A two-helix minibinder against the Hydrogenobacter ATP synthase delta chain

A methionine, set among leucines and flanked by charged side chains, marks the binding site on the F1 delta chain of Hydrogenobacter ATP synthase. The binder has 72 residues. All structures and binding effects here are evaluated in silico, and none is measured.

Target sequence: MIRSADLARKLSRMLINSLPKEKQVMMKVSDFLGMLSELYRRERSFRDFVLNPLVPLDAKLSYLKTLREKLGITKEVDDTLSHLLELNALPLISEIKRFYDYEVEKTLRFSKALLMLAKKVDGAVIERIKNVVSKALGRDLEFEVIEDASLIGGFVIKTYGFLLDTSIKKTLLNVMRG

Starting binder: SEKERKIQALTEAYMKGVFRIFDEADEEFEKIFAMDISDKEKLRRRKARSRIAMGKVRALKAAFAKAVRKVL

Predicted starting complex, target first:
């Protein structure tokens, strides 16, 4: 199978990787893909225009850029718009949006961290922990800090792909398992 | 017909080439992700790799179009 789903997935990854990994930017691009999907689905004139081989690529791209500008969408999408038009991939726009939204969810999850504390600590200590962890992982992390007395002592740092558990609860569980 | 079979084979080779180009870019994105550099620099490098991929796809499409014209 020359695999329309595979092309859509690859274009979605190209798109997310061309953008700043910032929530508002990525979500606005999701809205833009949604609008393109609705235009493609509902408007024959739009379909006829973007698929017409007699219409120059520059004209098609200029139109899509106008739509992007009206929605305040970052110009970083323009390379992907060029790919879409070059590959005649606008018929795949709804699949591209689905895969893109999945990539956004993964990216946002990857930039989040949970700091679980057995006891309340001074805010300066919390900020130091945040900075050390972010620097060590090379990520600009958004920390949620919670208190969880069930830890008994110590703390837990949980992010995508990284877990540090220094709690007394974990130590006791390991002794009980043997 | 023979012409249809040749064009189909050329189309399949073209799309396999596009997928390979995107896979190569994806591999580079993973390397950039792992680098010990700022998020802004990571973005700059990812954008540069994306534009390289775009140029390769355009070149591949031009070669494909030329090959199809020779069959017709």
């Amino acid at each position: 199978m020359i695999r329309s789903a595979d092309l859509a997935r690859k274009l979605s990854r190209m798109l997310i990787n061309s953008l700043p990994k910032e929530k508002q930017v990525m979500m606005k691009v999701s809205d833009f893909l949604g609008m393109l999907s609705e235009l493609y689905r509902r408007e024959r004139s739009f379909r006829d225009f973007v698929l017409n081989p007699l219409v120059p690529l520059d004209a098609k791209l200029s139109y899509l850029k106008t739509l992007r500008e009206k929605l305040g969408i970052t110009k970083e999408v323009d390379d992907t718009l060029s790919h879409l038009l070059e590959l005649n991939a606008l018929p795949l726009i709804s699949e591209i949006k689905r895969f893109y939204d999945y990539e956004v969810e993964k990216t946002l999850r990857f930039s989040k961290a949970l700091l679980m504390l057995a006891k309340k600590v001074d805010g300066a200590v919390i900020e130091r922990i945040k900075n050390v962890v972010s620097k060590a992982l090379g990520r600009d992390l958004e920390f949620e800090v919670i208190e969880d007395a069930s830890l008994i002592g110590g703390f837990v740092i949980k992010t995508y792909g990284f877990l540090l558990d220094t709690s007394i609860k974990k130590t006791l569980l390991n002794v009980m398992r043997g | 017909s023979e012409k249809e079979r040749k064009i189909q084979a050329l189309t399949e080779a073209y799309m396999k080439g596009v997928f390979r180009i995107f896979d190569e870019a994806d591999e580079e994105f993973e390397k950039i992700f792992a680098m010990d550099i700022s998020d802004k620099e990571k973005l700059r490098r990812r954008k540069a790799r994306s534009r390289i991929a775009m140029g390769k796809v355009r070149a591949l499409k031009a070669a494909f179009a030329k090959a199809v014209r020779k069959v017709l």

That methionine is target M14. Binder helix 1 lies along the target helix carrying L7, K10, R13 and M14. Binder helix 2 runs from the target loop at L19 to K21 across target E76, D79, H83 and E86. Each trial makes swaps in the template, the best design to that point. Swaps always name binder residues.

Trial 1. E12I and Y14L alter helix 1, where E12 grazes target I2 and Y14 grazes target L87. The predicted effect on binding is strongly unfavorable. The variant cannot be placed reliably on the target. Such light contacts do not explain so large a loss, and the starting design remains the template.

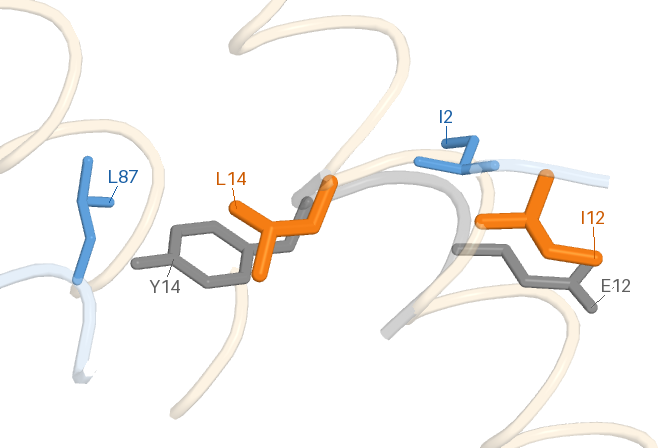
E12I and Y14L near target I2 and L87, with old side chains in gray, new ones in orange and target residues in blue. In every panel, a dashed line is a polar contact in that particular model; a bond that most other predictions lack is treated as absent in the text.

Trial 2. D39L and R46H lie in helix 2. D39 brushes target G138 and D140, while R46 hydrogen-bonds to the backbone of target N17 and L19 and lies against target K21. As long as these swaps are included, the binder is predicted to fall far short of the template. No dependable binding arrangement emerges. Histidine probably lacks the reach and hydrogen-bond donors that let arginine grip the backbone.

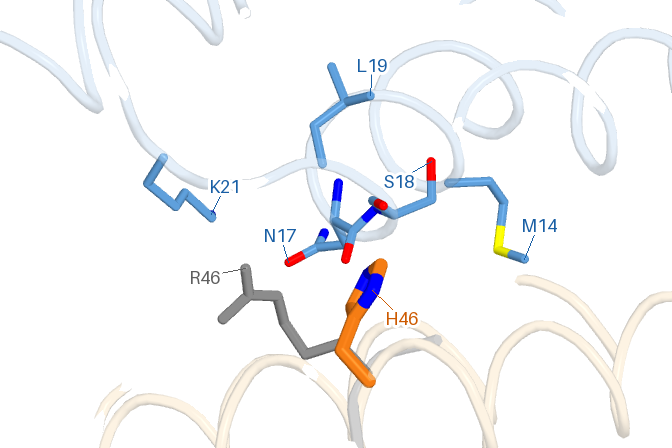
R46H superposed on the template's pose, beside target N17, S18, L19 and K21.

Trial 3. R51H and M54L change the middle of helix 2, where R51 forms a salt bridge with target D79 and M54 rests on target D79 and H83. In terms of predicted binding, the pair is a large improvement and becomes the template. H51 makes a backbone hydrogen bond with target D79, L54 adds target S82 to the surface it covers, and binder S50 gains a hydrogen bond to D79. On helix 1, D26 loses its packing against target R13 and E30 loses its salt bridge to it. More compact side chains may seat helix 2 more snugly, though neither swap can be credited alone.

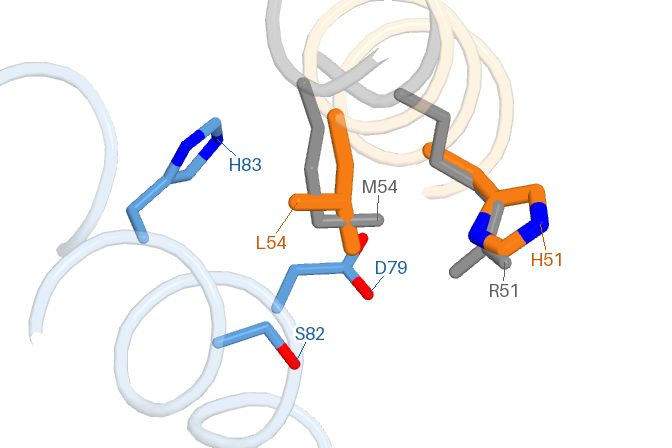
R51H and M54L beside target D79, S82 and H83.

Trial 4. K42R and R46W replace a lysine with no lasting target contact and the arginine that holds the backbone of target N17 and L19. The prediction is that they greatly weaken binding. The binder adopts another pose, with W46 against target K135 and R42 still free. A bulky indole probably cannot reproduce arginine's hydrogen bonds to the loop.

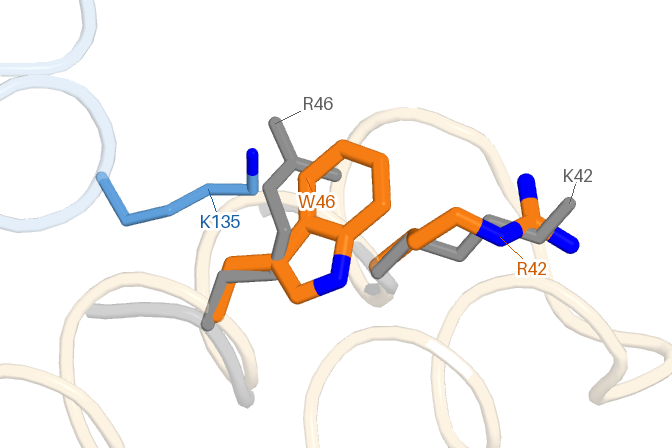
R46W and K42R with target K135, the template superposed on the variant's pose.

Trial 5. F19L and D26E lie in helix 1. F19 covers target I2, D6, L7 and K10, and D26 forms a salt bridge with target R13. With these swaps, the modelled complex seems more tightly bound, and both are carried forward into the template. L19 and E26 keep the same partners, so the contacts alone do not explain the gain. Leucine may fit this patch more easily, while glutamate offers longer reach and generally suits a helix better than aspartate.

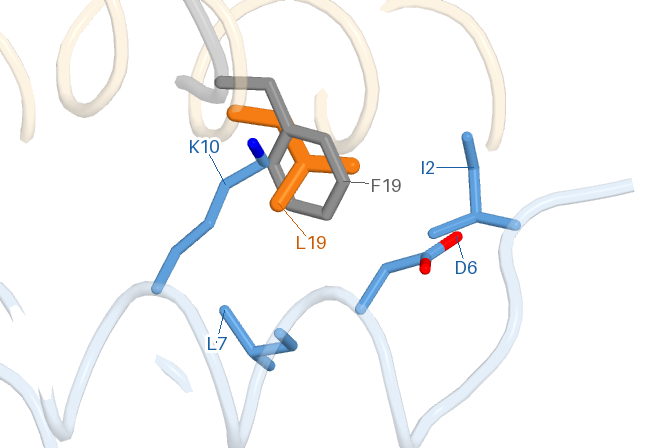
F19L against target I2, D6, L7 and K10.

Trial 6. F33Y and K61Q act at opposite ends of the interface. F33 leans on target R139, and K61 binds target E86 through a salt bridge and a hydrogen bond to its backbone. The computed effect on binding is unfavorable. In a different pose, Y33 has no stable partner, while Q61 touches target T166 and hydrogen-bonds to target T171 and the backbone of D165 and S167. Losing the charge that pairs with E86 may help release the original pose.

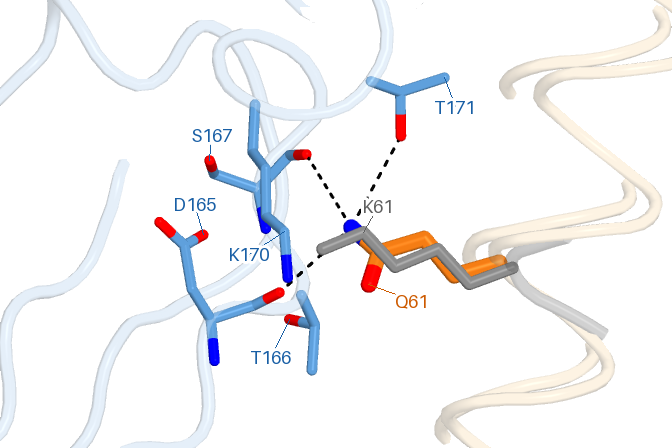
K61Q with target D165, T166, S167 and T171, the template superposed on the variant's pose.

Trial 7. Y14I and K16I place isoleucines in helix 1, where Y14 skims target E86 and L87 and K16 rests on target I2. As long as both are present, the binder is expected to underperform the template. It docks differently, with I14 on target I168 and I16 disengaged. A more hydrophobic helix surface may favor a competing patch on the target.

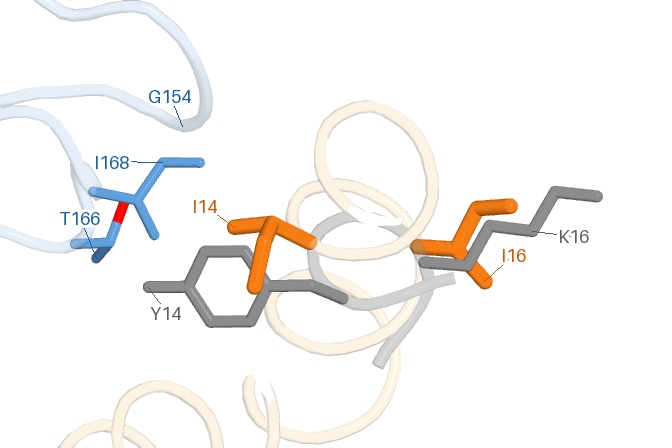
Y14I and K16I with target G154, T166 and I168, the template superposed on the variant's pose.

Trial 8. K16A and F22I shorten two helix 1 side chains. K16 meets target I2, and F22 nestles among target K10, L11, M14, H83 and L87. For predicted binding, this is a large step backward. The binder relocates, leaving A16 without a partner and I22 on target V132 and F155. Isoleucine is probably too small to bridge the target helices as the phenyl ring does.

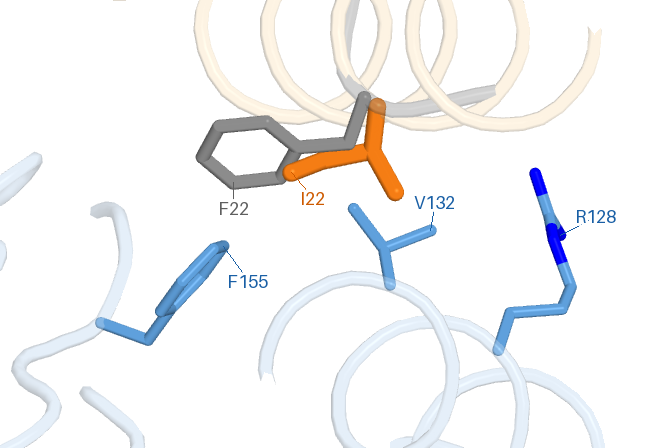
F22I with target R128, V132 and F155, the template superposed on the variant's pose.

Trial 9. K16V and D39Y replace the lysine on target I2 and an aspartate close to the like-charged target D140. The calculation suggests that they sharply weaken binding. The variant's position on the target is uncertain. Removing a repulsion should help in principle, so the cost may come from tyrosine's bulk or from valine's short reach and poor fit to a helix.

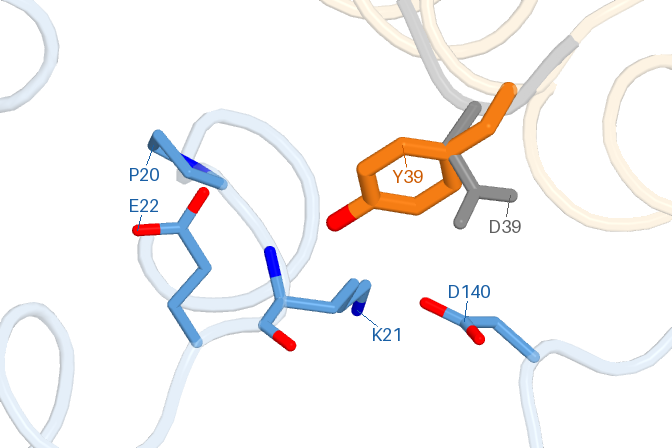
D39Y superposed on the template's pose, near target P20, K21, E22 and D140.

Trial 10. E12R reverses a charge that just reaches target I2, and F22L replaces the ring held between target L11, M14, H83 and L87. With this pair, the modelled complex seems much more loosely bound. The pose changes, putting L22 on target V132, while R12 finds no regular partner. Like isoleucine, leucine preserves hydrophobicity but apparently lacks the broad, flat shape this pocket suits.

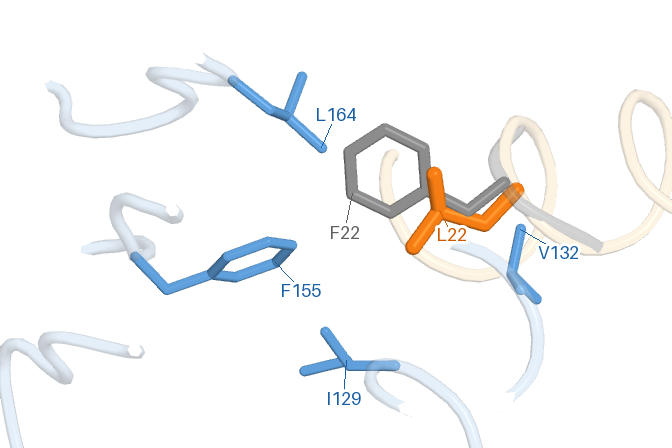
F22L with target I129, V132, F155 and L164, the template superposed on the variant's pose.

Trial 11. V18F and L19Q change neighbors in helix 1. V18 sits against target L87, and binder L19 covers target I2, D6, L7 and K10. The predicted effect is strongly unfavorable. The binder settles elsewhere, with F18 on target F155 and T166 and Q19 grazing target V125. Phenylalanine may crowd the space at target L87, and a polar amide is a poor cover for target I2 and L7.

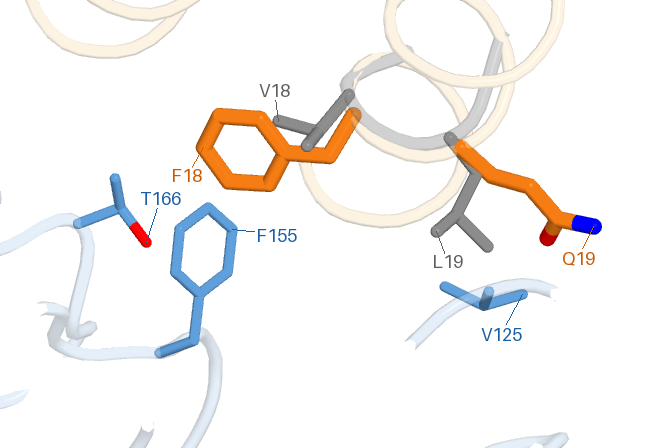
V18F and L19Q with target V125, F155 and T166, the template superposed on the variant's pose.

Trial 12. F22D and F33I remove two helix 1 rings, one from the pocket beside target M14 and one from target R139. As long as these swaps are included, the binder is predicted to trail the template by far. No trustworthy pose results. Burying a carboxylate among the target's leucines and methionine is the likelier cost, although F33I may contribute.

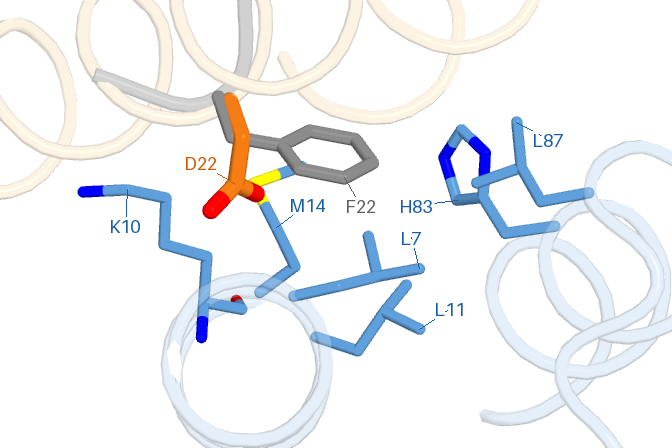
F22D superposed on the template's pose, among target K10, L11, M14, H83 and L87.

Trial 13. H51D and L54V alter helix 2, where H51 hydrogen-bonds to target D79 and L54 covers target D79, S82 and H83. In terms of computed binding, the pair is a major step backward. In the altered pose, D51 is unengaged and V54 only brushes target L164. Aspartate would be expected to repel target D79, and valine may be too short to fill leucine's place.

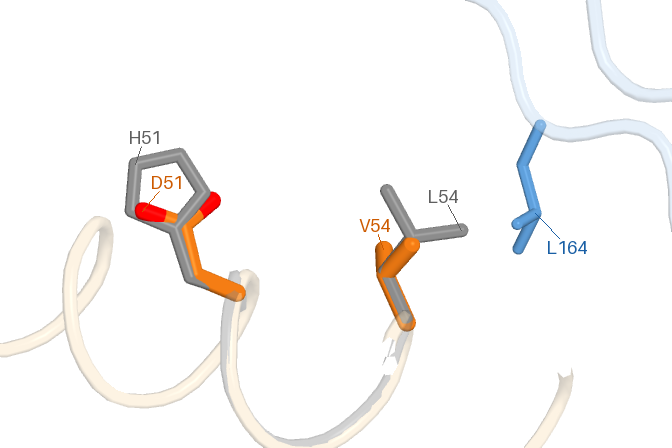
H51D and L54V with target L164, the template superposed on the variant's pose.

Trial 14. F33R and L54H replace the ring on target R139 and the leucine on target D79, S82 and H83. The prediction is that binding weakens greatly. The pose shifts: H54 meets target F162 and L164, R33 has no lasting contact, and binder M15, K16 and L19 all leave target I2. Arginine may be repelled by target R139, and a polar ring may fit less well than leucine against target H83.

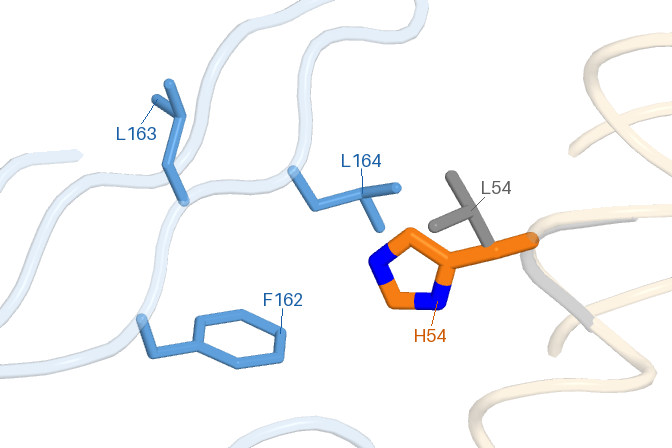
L54H with target F162, L163 and L164, the template superposed on the variant's pose.

Trial 15. R46N and L54M lie in helix 2. R46 bonds to the backbone of target N17 and L19, and L54 lies over target D79, S82 and H83. With these swaps, the modelled complex seems far more loosely bound. The binder has no well-defined placement. Because the starting design docks with M54, the short asparagine is the stronger suspect, consistent with the other swaps of R46.

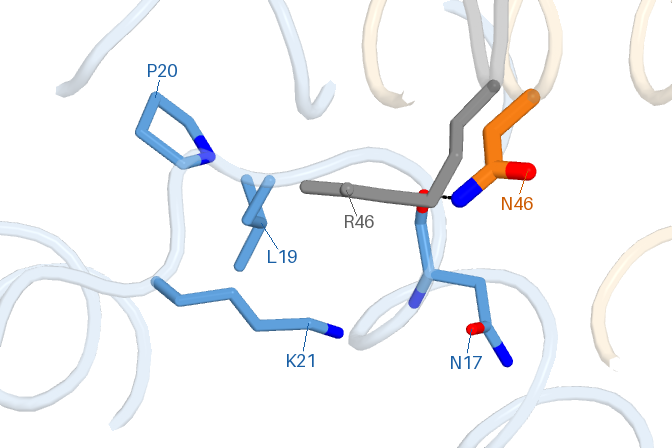
R46N beside target N17, L19, P20 and K21.

Trial 16. Y14F removes a hydroxyl from a residue skimming target E86 and L87, and L43K replaces a leucine resting on target L19 and P20. The predicted effect on binding is strongly unfavorable. The binder takes another pose, with F14 on target T166 and K43 out of contact. Lysine probably suits the nonpolar loop surface poorly and may be repelled by neighboring target K21.

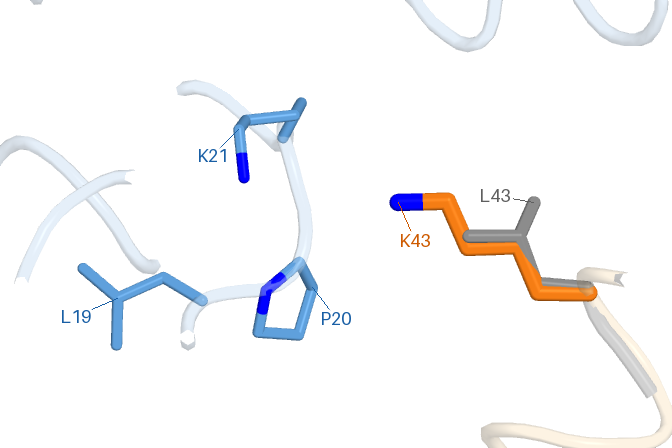
L43K with target L19, P20 and K21, the template superposed on the variant's pose.

The best design overall comes from trial 5 and carries F19L, D26E, R51H and M54L. It is predicted to bind far better than the starting design, with a confidently modelled interface.

Final binder: SEKERKIQALTEAYMKGVLRIFDEAEEEFEKIFAMDISDKEKLRRRKARSHIALGKVRALKAAFAKAVRKVL

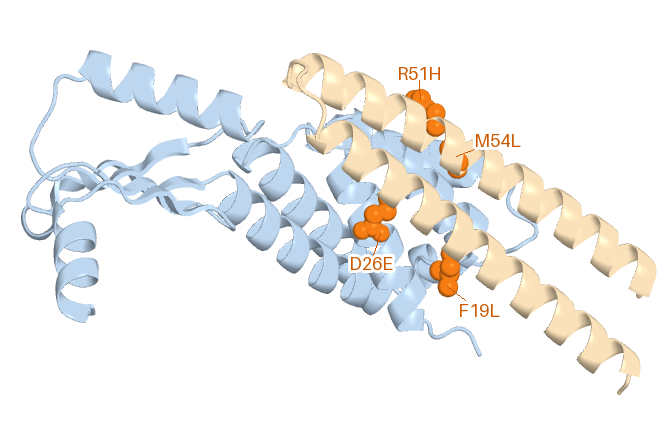
The whole final complex, with the target in pale blue, the binder in pale orange and side chains that differ from the start as orange spheres.

Every trial pairs its swaps, so preferences at single positions are inferences. On binder helix 1, the predictions favor phenylalanine at 22, between target L11, M14, H83 and L87. They also favor valine at 18 against target L87, leucine at 19 over target I2 and L7, and glutamate at 26 facing target R13. Binder D23 pairs with target K10 and binder F29 covers target M14, but neither is tested.

On helix 2, the predictions favor leucine at 43 on the target loop and arginine at 46 to bond with its backbone. Binder S50 and H51 supply hydrogen bonds to target D79, and leucine at 54 covers target S82 and H83. Binder K47 pairs with target E76, and binder R58 and K61 with target E86.

The predictions disfavor smaller or charged residues at binder position 22, replacement of R46, an acid facing target D79, and polar side chains at binder positions 19, 43 and 54. Even peripheral residues warrant care, since every variant that alters binder E12, Y14, K16, F33 or D39 is predicted to bind less well.